A nanobody against Bardet-Biedl syndrome 4

We begin with a nanobody that lies across a mostly helical surface of Bardet-Biedl syndrome 4.

The target sequence: YIRKDYETCKAIIKEQLHETQGMCEYAVYVQALIMRLEGKIQHSLELFQSCAILNPQSSDNLKQVARSLFLLGKHKAAIEVYNEAARLNQKDWEISHNLGVCYIYTKDFRSVSAASAQ

The starting nanobody: EVQLVESGGGLVQPGGSLRLSCAASGSIFSVFDMAWYRQAPGKGRELVAGIYMGGTTNYADSVKGRFTISRDNAKNTLYLQMNSLRPEDTAVYYCAFVIETYGSRLDAAYWGQGTLVTVSS

Modelled complex:
Amino acid sequence: YIRKDYETCKAIIKEQLHETQGMCEYAVYVQALIMRLEGKIQHSLELFQSCAILNPQSSDNLKQVARSLFLLGKHKAAIEVYNEAARLNQKDWEISHNLGVCYIYTKDFRSVSAASAQ
Amino acid sequence: EVQLVESGGGLVQPGGSLRLSCAASGSIFSVFDMAWYRQAPGKGRELVAGIYMGGTTNYADSVKGRFTISRDNAKNTLYLQMNSLRPEDTAVYYCAFVIETYGSRLDAAYWGQGTLVTVSS
Repeated sequence: YIRKDYETCKAIIKEQLHETQGMCEYAVYVQALIMRLEGKIQHSLELFQSCAILNPQSSDNLKQVARSLFLLGKHKAAIEVYNEAARLNQKDWEISHNLGVCYIYTKDFRSVSAASAQ
Repeated sequence: EVQLVESGGGLVQPGGSLRLSCAASGSIFSVFDMAWYRQAPGKGRELVAGIYMGGTTNYADSVKGRFTISRDNAKNTLYLQMNSLRPEDTAVYYCAFVIETYGSRLDAAYWGQGTLVTVSS
């Protein structure tokens, strides 16, 4: 059921069709969560990136992209995406916490202090 | 709404230079690896140059040493500096959001409209 909706949404995204984007975003988002729970982190990243195309104003989509990037060890890229997510939703404490974790892994102590102050 | 808008194409003589730009949607520019593709008449699209979110680049063998890909996240802009242009570089050039796949192959997830580059005497 969800997998059928996902395959249809994937085709719509590849052809850059926008006809059912709201329903596609939800189906792709759920599938991305499932893939990440199953340990398929690269697939989850691809799906959350598709969500970001469907809804570029969602800080939650960007948080999920950054989360999957972090789990893949791509910490500098995750920081860039978390910073963009923070611009979309400045009151989200999870973003500040996750930025702090990313800076620790990149050993950027000055940035860790700034993230913690928030 | 996602937007990728290429510019900087045109007519240039062999040996000349052009700089292509691609303006992208600001909120998601940093979310993707990016690439330039091109499509010559009667041929399929081919990867010209890619740039990963971490800044690593790759190039098609046919353009190595002549083309330089770069990105400016602060300006939400992707660039392609094309030097020592040849008639075989004539094509429509596309900016793309791409996703890294197995074997470091980049797959385009979203395309721009393209900009025509013609290299002719």

Numbering runs sequentially along each chain and follows no antibody scheme. Every structure and binding effect here is a computed estimate that experiments would need to confirm.

In CDR1, the binder's I28 rests on target A52 and P56, V31 on V65 and V81, and F32 on Q49 and I53. M53 of CDR2 meets target L69 and A77. In CDR3, I99 lies against target E46 and Q49, Y110 covers Q16 and I53, and E100 forms a salt bridge with K74.

Step 1. We try G26->Y and A109->M. The binder's G26, in CDR1, only grazes target E84, while A109, in CDR3, brushes I13 and I53. Predicted binding rises, and this becomes the current lead. Y26 lies on target A52 and P56 and hydrogen bonds to the A52 backbone, while M109 reaches Q49, S50 and I53. The pose shifts, bringing binder S27 to target E84 and binder I28 to V81 and E84. Larger side chains plausibly fill unused space, though we cannot divide the credit.

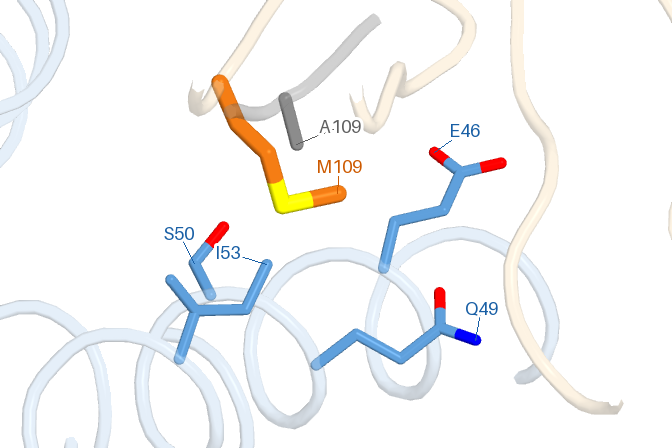
A109->M beside target E46, Q49, S50 and I53, with the old side chain gray, the new one orange and target residues blue. Only one of the repeated predictions is pictured each time, with dashes for its possible hydrogen bonds; some don't hold up in repeat predictions, and the text doesn't count them.

Step 2. Next come I28->K, where isoleucine rests on target V81 and E84, and A108->Y, where alanine hardly reaches target K14. Modelled affinity falls sharply, so we keep the current lead. The variant has no reliable pose, leaving no contacts to read. A charge beside V81 could be costly, as could the tyrosine's bulk.

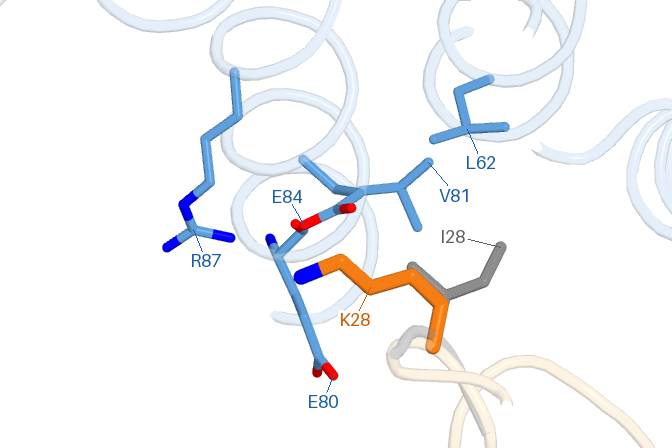
I28->K, laid onto the earlier design's pose, near target L62, V81 and E84.

Step 3. Now we make I99->Y alone, at a CDR3 position that leans on target E46. The predicted complex seems more tightly bound, and we carry the replacement forward. Y99 keeps the E46 contact and adds a hydrogen bond to target K10. The ring or its longer reach may help, though one comparison cannot tell us how much that bond matters.

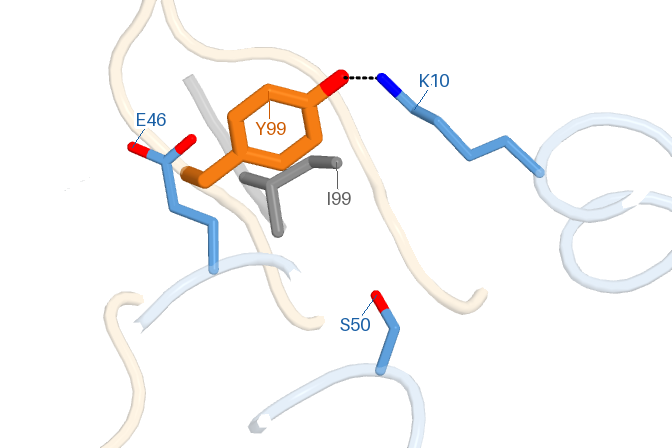
I99->Y with target K10, E46 and S50.

Step 4. Y99->F and Y110->F each remove a hydroxyl. Binder Y99 touches target K10 and E46, and Y110 touches Q16 and I53. Per the model, the pair probably leaves affinity about the same, and the current lead stays. Both rings keep their packing, while the K10 hydrogen bond disappears. Unless the replacements offset each other, neither hydroxyl contributes much.

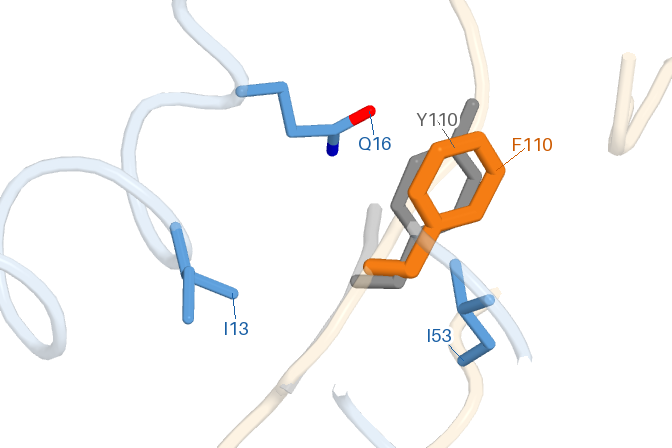
Y110->F with target I13, Q16 and I53.

Step 5. We pair S27->F with Y99->I. The serine hydrogen bonds to target E84, and the tyrosine contacts K10 and E46. Swapped into the current lead, these replacements greatly impair predicted binding, and we drop them. No dependable pose emerges. Phenylalanine cannot donate serine's hydrogen bond to a carboxylate, which suggests a cause, but position 99 has changed too.

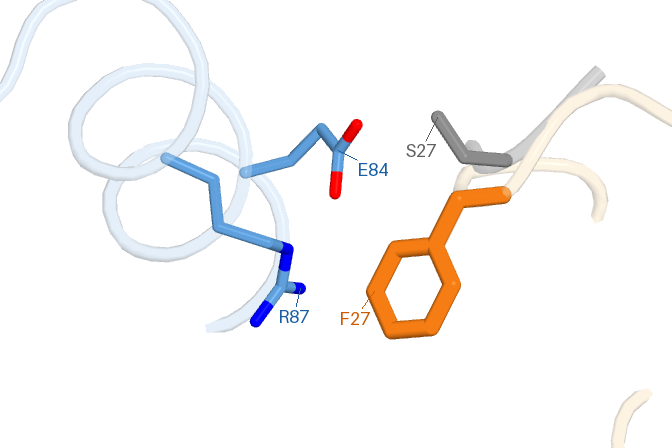
S27->F with target E84 and R87.

Step 6. Here we make Y26->I and Y110->W. Binder Y26 lies on target A52, I53 and P56, bonding to the A52 backbone, and Y110 covers Q16 and I53. The variant is predicted to bind better and becomes the current lead. I26 keeps A52 and P56 without the hydrogen bond, and W110 spreads over I13, Q16, Q21, I53 and L54. Binder E1 and V2 gain backbone hydrogen bonds to target L54 and I53, and binder I28 reaches L62. The broad indole seems suited to this partly nonpolar patch, although either replacement could be contributing.

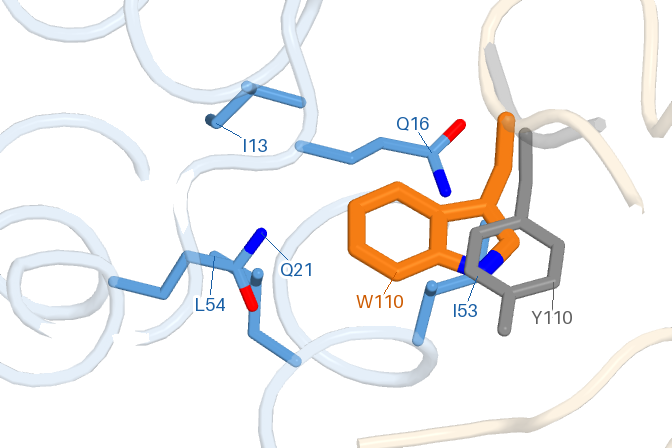
Y110->W with target I13, Q16, Q21, I53 and L54.

Step 7. We try V31->A and M53->L. Binder V31 sits against target L69, A77 and V81, its backbone bonded to Q49, and binder M53 touches L69 and K74. Binding drops, per the model, so neither is kept. A31 retains only the backbone bond, and L53 only the K74 contact. Both have let go of target L69, so lost hydrophobic packing is a likely cause.

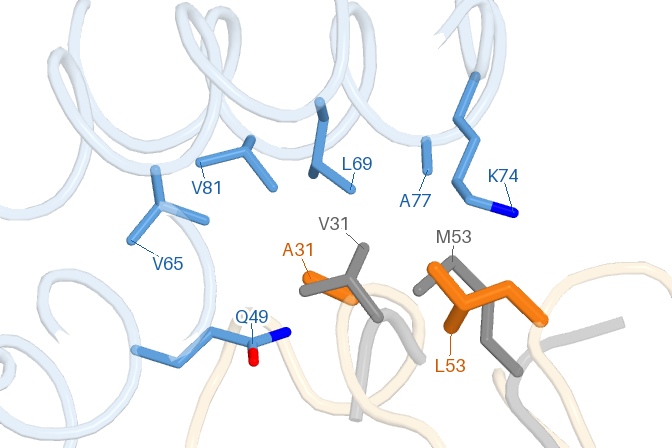
V31->A and M53->L with target Q49, L69, K74, A77 and V81.

Step 8. The binder now receives S27->K, at the hydrogen bond to target E84, and V31->L, at the patch formed by L69, A77 and V81. Its computed affinity falls steeply, and the current lead stands. K27 touches E84 but forms neither a hydrogen bond nor a salt bridge. L31 keeps A77, V81 and the Q49 backbone bond, yet misses L69. Complementary charge and extra size apparently cannot stand in for fit.

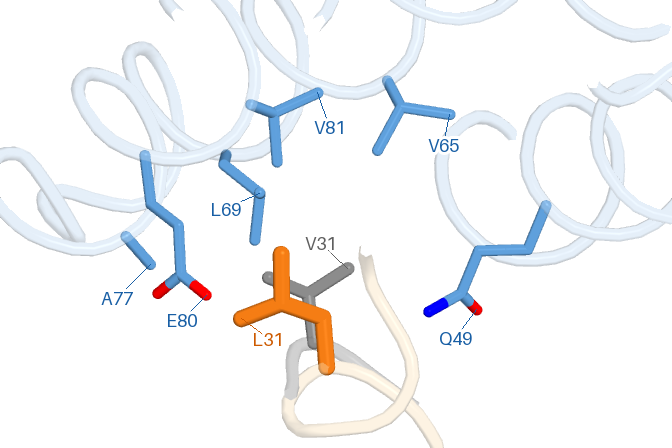
V31->L with target Q49, L69, A77 and V81.

Step 9. We combine I26->Y, where isoleucine rests on target A52 and P56, with V31->A, where valine meets L69, A77 and V81. The modelled complex seems more loosely bound, and we set it aside. Y26 regains its hydrogen bond to the A52 backbone, but A31 loses the valine's packing, and binder E1 loses its bond to target L54. Those losses appear to outweigh the gain.

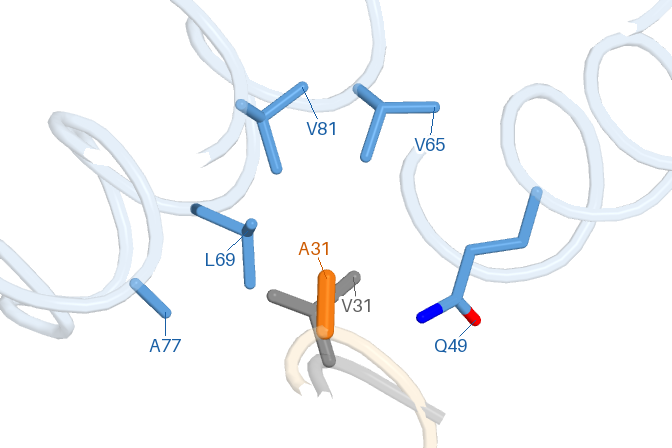
V31->A with target Q49, L69, A77 and V81.

Step 10. This time I26->Y, again over target A52 and P56, comes with Y102->S, at a CDR3 position with no lasting target contact. Per the model, this probably lowers affinity, so the current lead remains. Y26 again bonds to the A52 backbone, and S102 stays clear of the target. The contacts do not explain the decline, but the added hydrogen bond does not secure a gain.

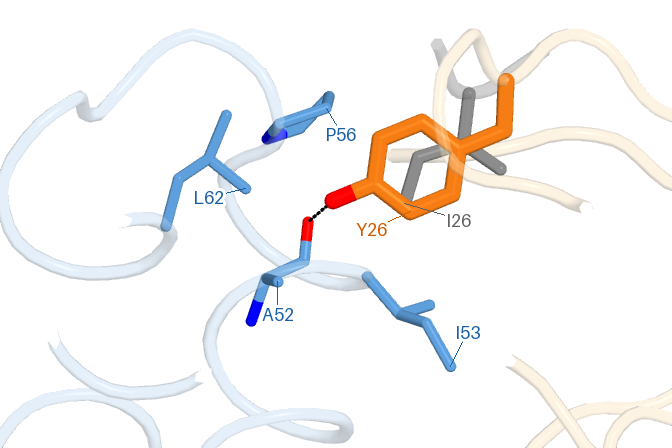
I26->Y with target A52, I53, P56 and L62.

Step 11. Next are V31->N and W110->L. The valine packs against target L69, A77 and V81, and the tryptophan spans I13, Q16, Q21, I53 and L54. These replacements severely impair modelled binding and are discarded. N31 keeps only V81 and the Q49 backbone bond, L110 keeps only Q16 and I53, and the backbone bonds from binder E1 and V2 vanish. A polar amide on a greasy patch and a smaller cover at 110 could both hurt.

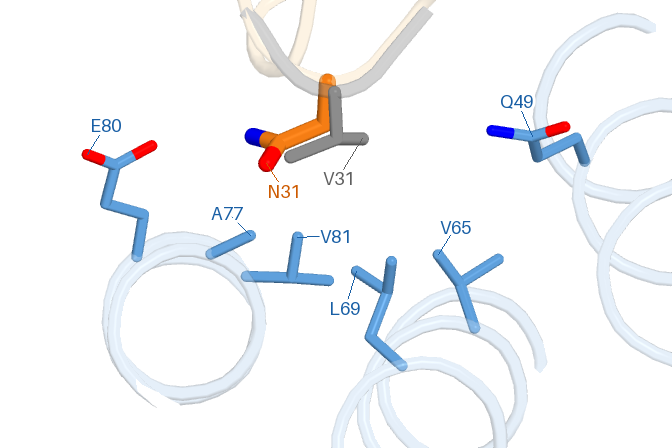
V31->N with target Q49, L69, A77 and V81.

Step 12. F32->H changes a CDR1 ring that lies on target Q49 and I53. The variant is expected to bind far worse, and we keep phenylalanine. H32 touches the same residues, but binder I26 loses target A52 and binder V31 loses L69. The smaller, more polar ring probably suits I53 less well and unsettles the surrounding loop.

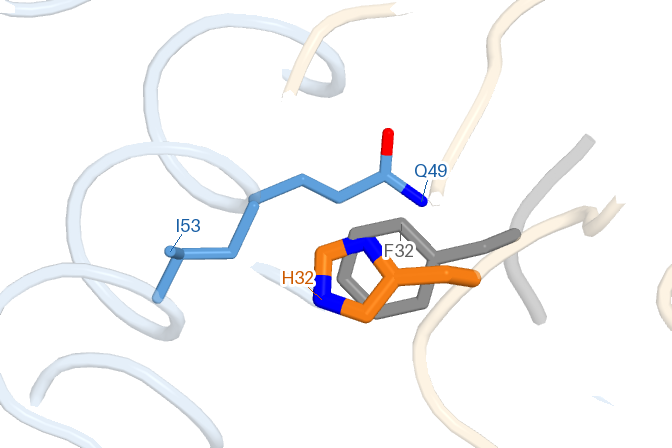
F32->H with target Q49 and I53.

Step 13. We try D33->P, at a CDR1 residue that makes no persistent target contact. Predicted binding drops heavily, and the current lead is unchanged. P33 only skims target Q49, but the pose shifts. Binder I28 moves onto target A52 and P56, I26 leaves A52, and E1 and V2 lose their backbone bonds. Proline restricts the backbone and lacks an amide hydrogen, so it may distort the loop.

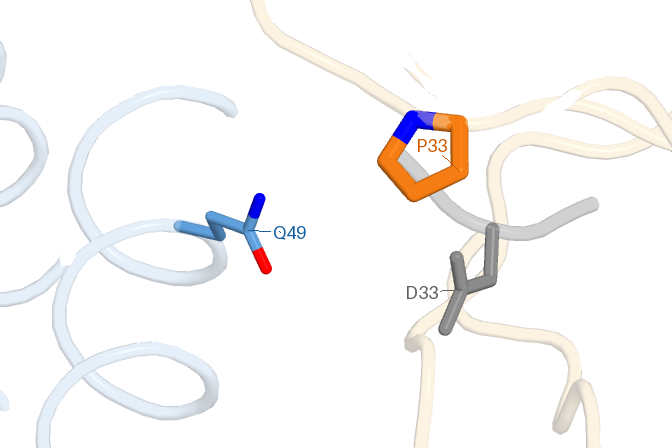
D33->P with target Q49.

Step 14. We make Y99->I by itself. In the current lead, this tyrosine touches target E46 but no longer bonds to K10. Modelled affinity holds steady, and we retain Y99. Isoleucine also rests on E46, although binder M109 loses target Q49. The advantage from step 3 thus seems to depend on context, and S27->F becomes the likelier cause in step 5.

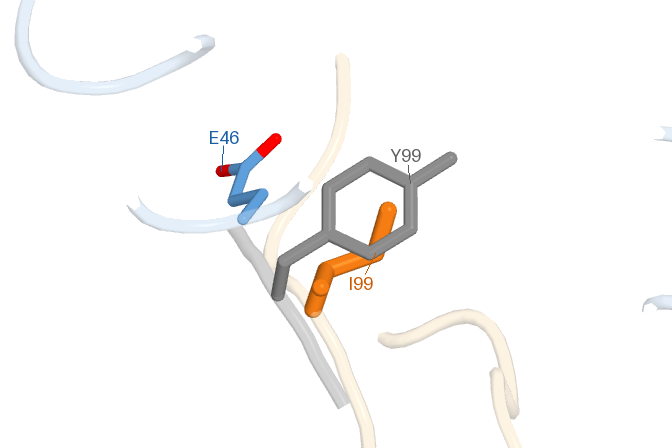
Y99->I with target E46.

Step 15. Now we have I28->V and F97->Y. Binder I28 sits on target L62, V81 and E84, and F97, in CDR3, touches I53. The predicted complex seems more loosely bound, so we pass on both. Each new residue keeps the same partners, but binder E1 and V2 lose their backbone bonds. A shorter side chain or a hydroxyl near nonpolar I53 might be responsible, and the contacts cannot say which.

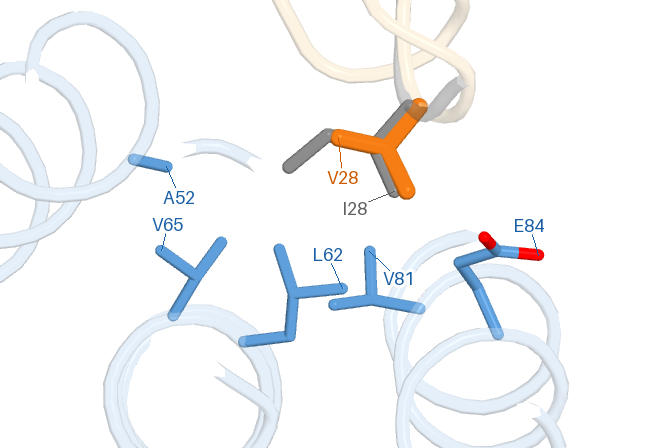
I28->V with target L62, V81 and E84.

Step 16. F97->Y, beside target I53, now comes with I28->M, at the site formed by L62, V81 and E84. Per the model, the pair probably lowers affinity a great deal, and neither is kept. The pose is too uncertain to interpret. Since step 15 shares F97->Y, flexible methionine seems to suit position 28 less well than branched valine.

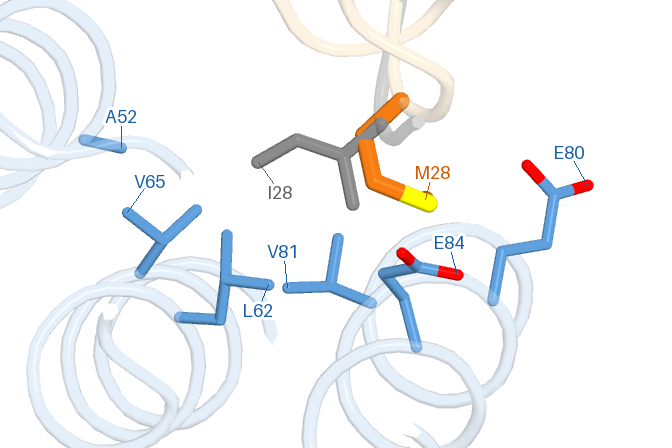
I28->M with target L62, V81 and E84.

Step 17. S30->V replaces a CDR1 serine that hydrogen bonds to target E80. The change strongly impairs computed binding, and serine stays. V30 touches target E84 instead, while binder N73 takes up a bond to E80. Binder I28 slides toward target A52 and P56, and E1 and V2 lose their backbone bonds. The serine hydroxyl probably helps hold CDR1 in register along this acidic edge.

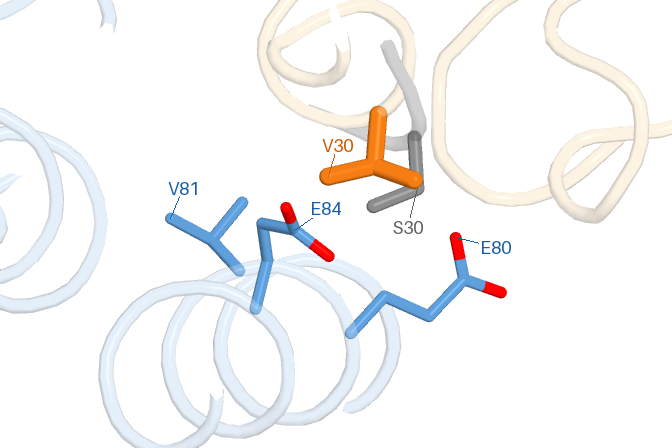
S30->V, with the old binder laid onto the new pose, near target E80, V81 and E84.

Step 18. We test Y102->S alone, where the tyrosine has no stable target contact. The variant is predicted to bind about equally, and the current lead stays. S102 also makes no lasting contact, and binder E1 comes near the like-charged target E19 without evident cost. This points to I26->Y as the cause in step 10, and suggests that isoleucine contributed in step 6.

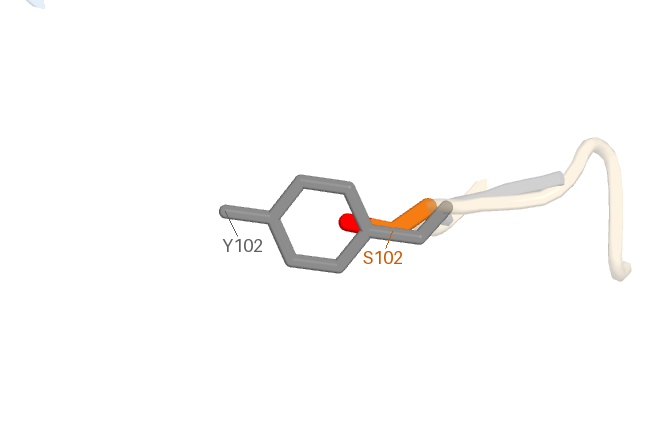
Y102->S, with no target residue close enough to be drawn.

The best design overall comes from step 6 and carries G26->I, I99->Y, A109->M and Y110->W. It is predicted to bind far better than the start, with a confidently modelled interface.

Its sequence: EVQLVESGGGLVQPGGSLRLSCAASISIFSVFDMAWYRQAPGKGRELVAGIYMGGTTNYADSVKGRFTISRDNAKNTLYLQMNSLRPEDTAVYYCAFVYETYGSRLDAMWWGQGTLVTVSS

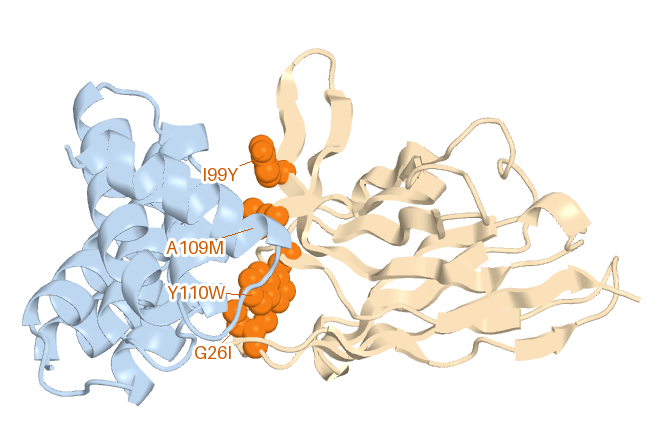
The final complex, with the target pale blue, the binder pale orange and side chains that differ from the start as orange spheres.

So what does this target want? The predictions favor close nonpolar packing around target I53, supplied by binder F32, F97, M109 and a broad tryptophan at 110, with backbone bonds from E1 and V2 alongside. In CDR1 they favor branched hydrophobic side chains: isoleucine at 26 over target A52 and P56, isoleucine at 28 over L62 and V81, and valine at 31 against L69, A77 and V81, with binder M53 also covering L69. At the acidic edge, they favor small hydrogen bond donors, with binder S27 facing target E84 and S30 facing E80. Positions 99 and 102 appear more forgiving.

The predictions argue against histidine at 32, proline at 33 and valine at 30. From paired replacements, and so with less certainty, they also discourage bulky residues at 27, a smaller side chain at 110, and changes of size or polarity at 28 and 31.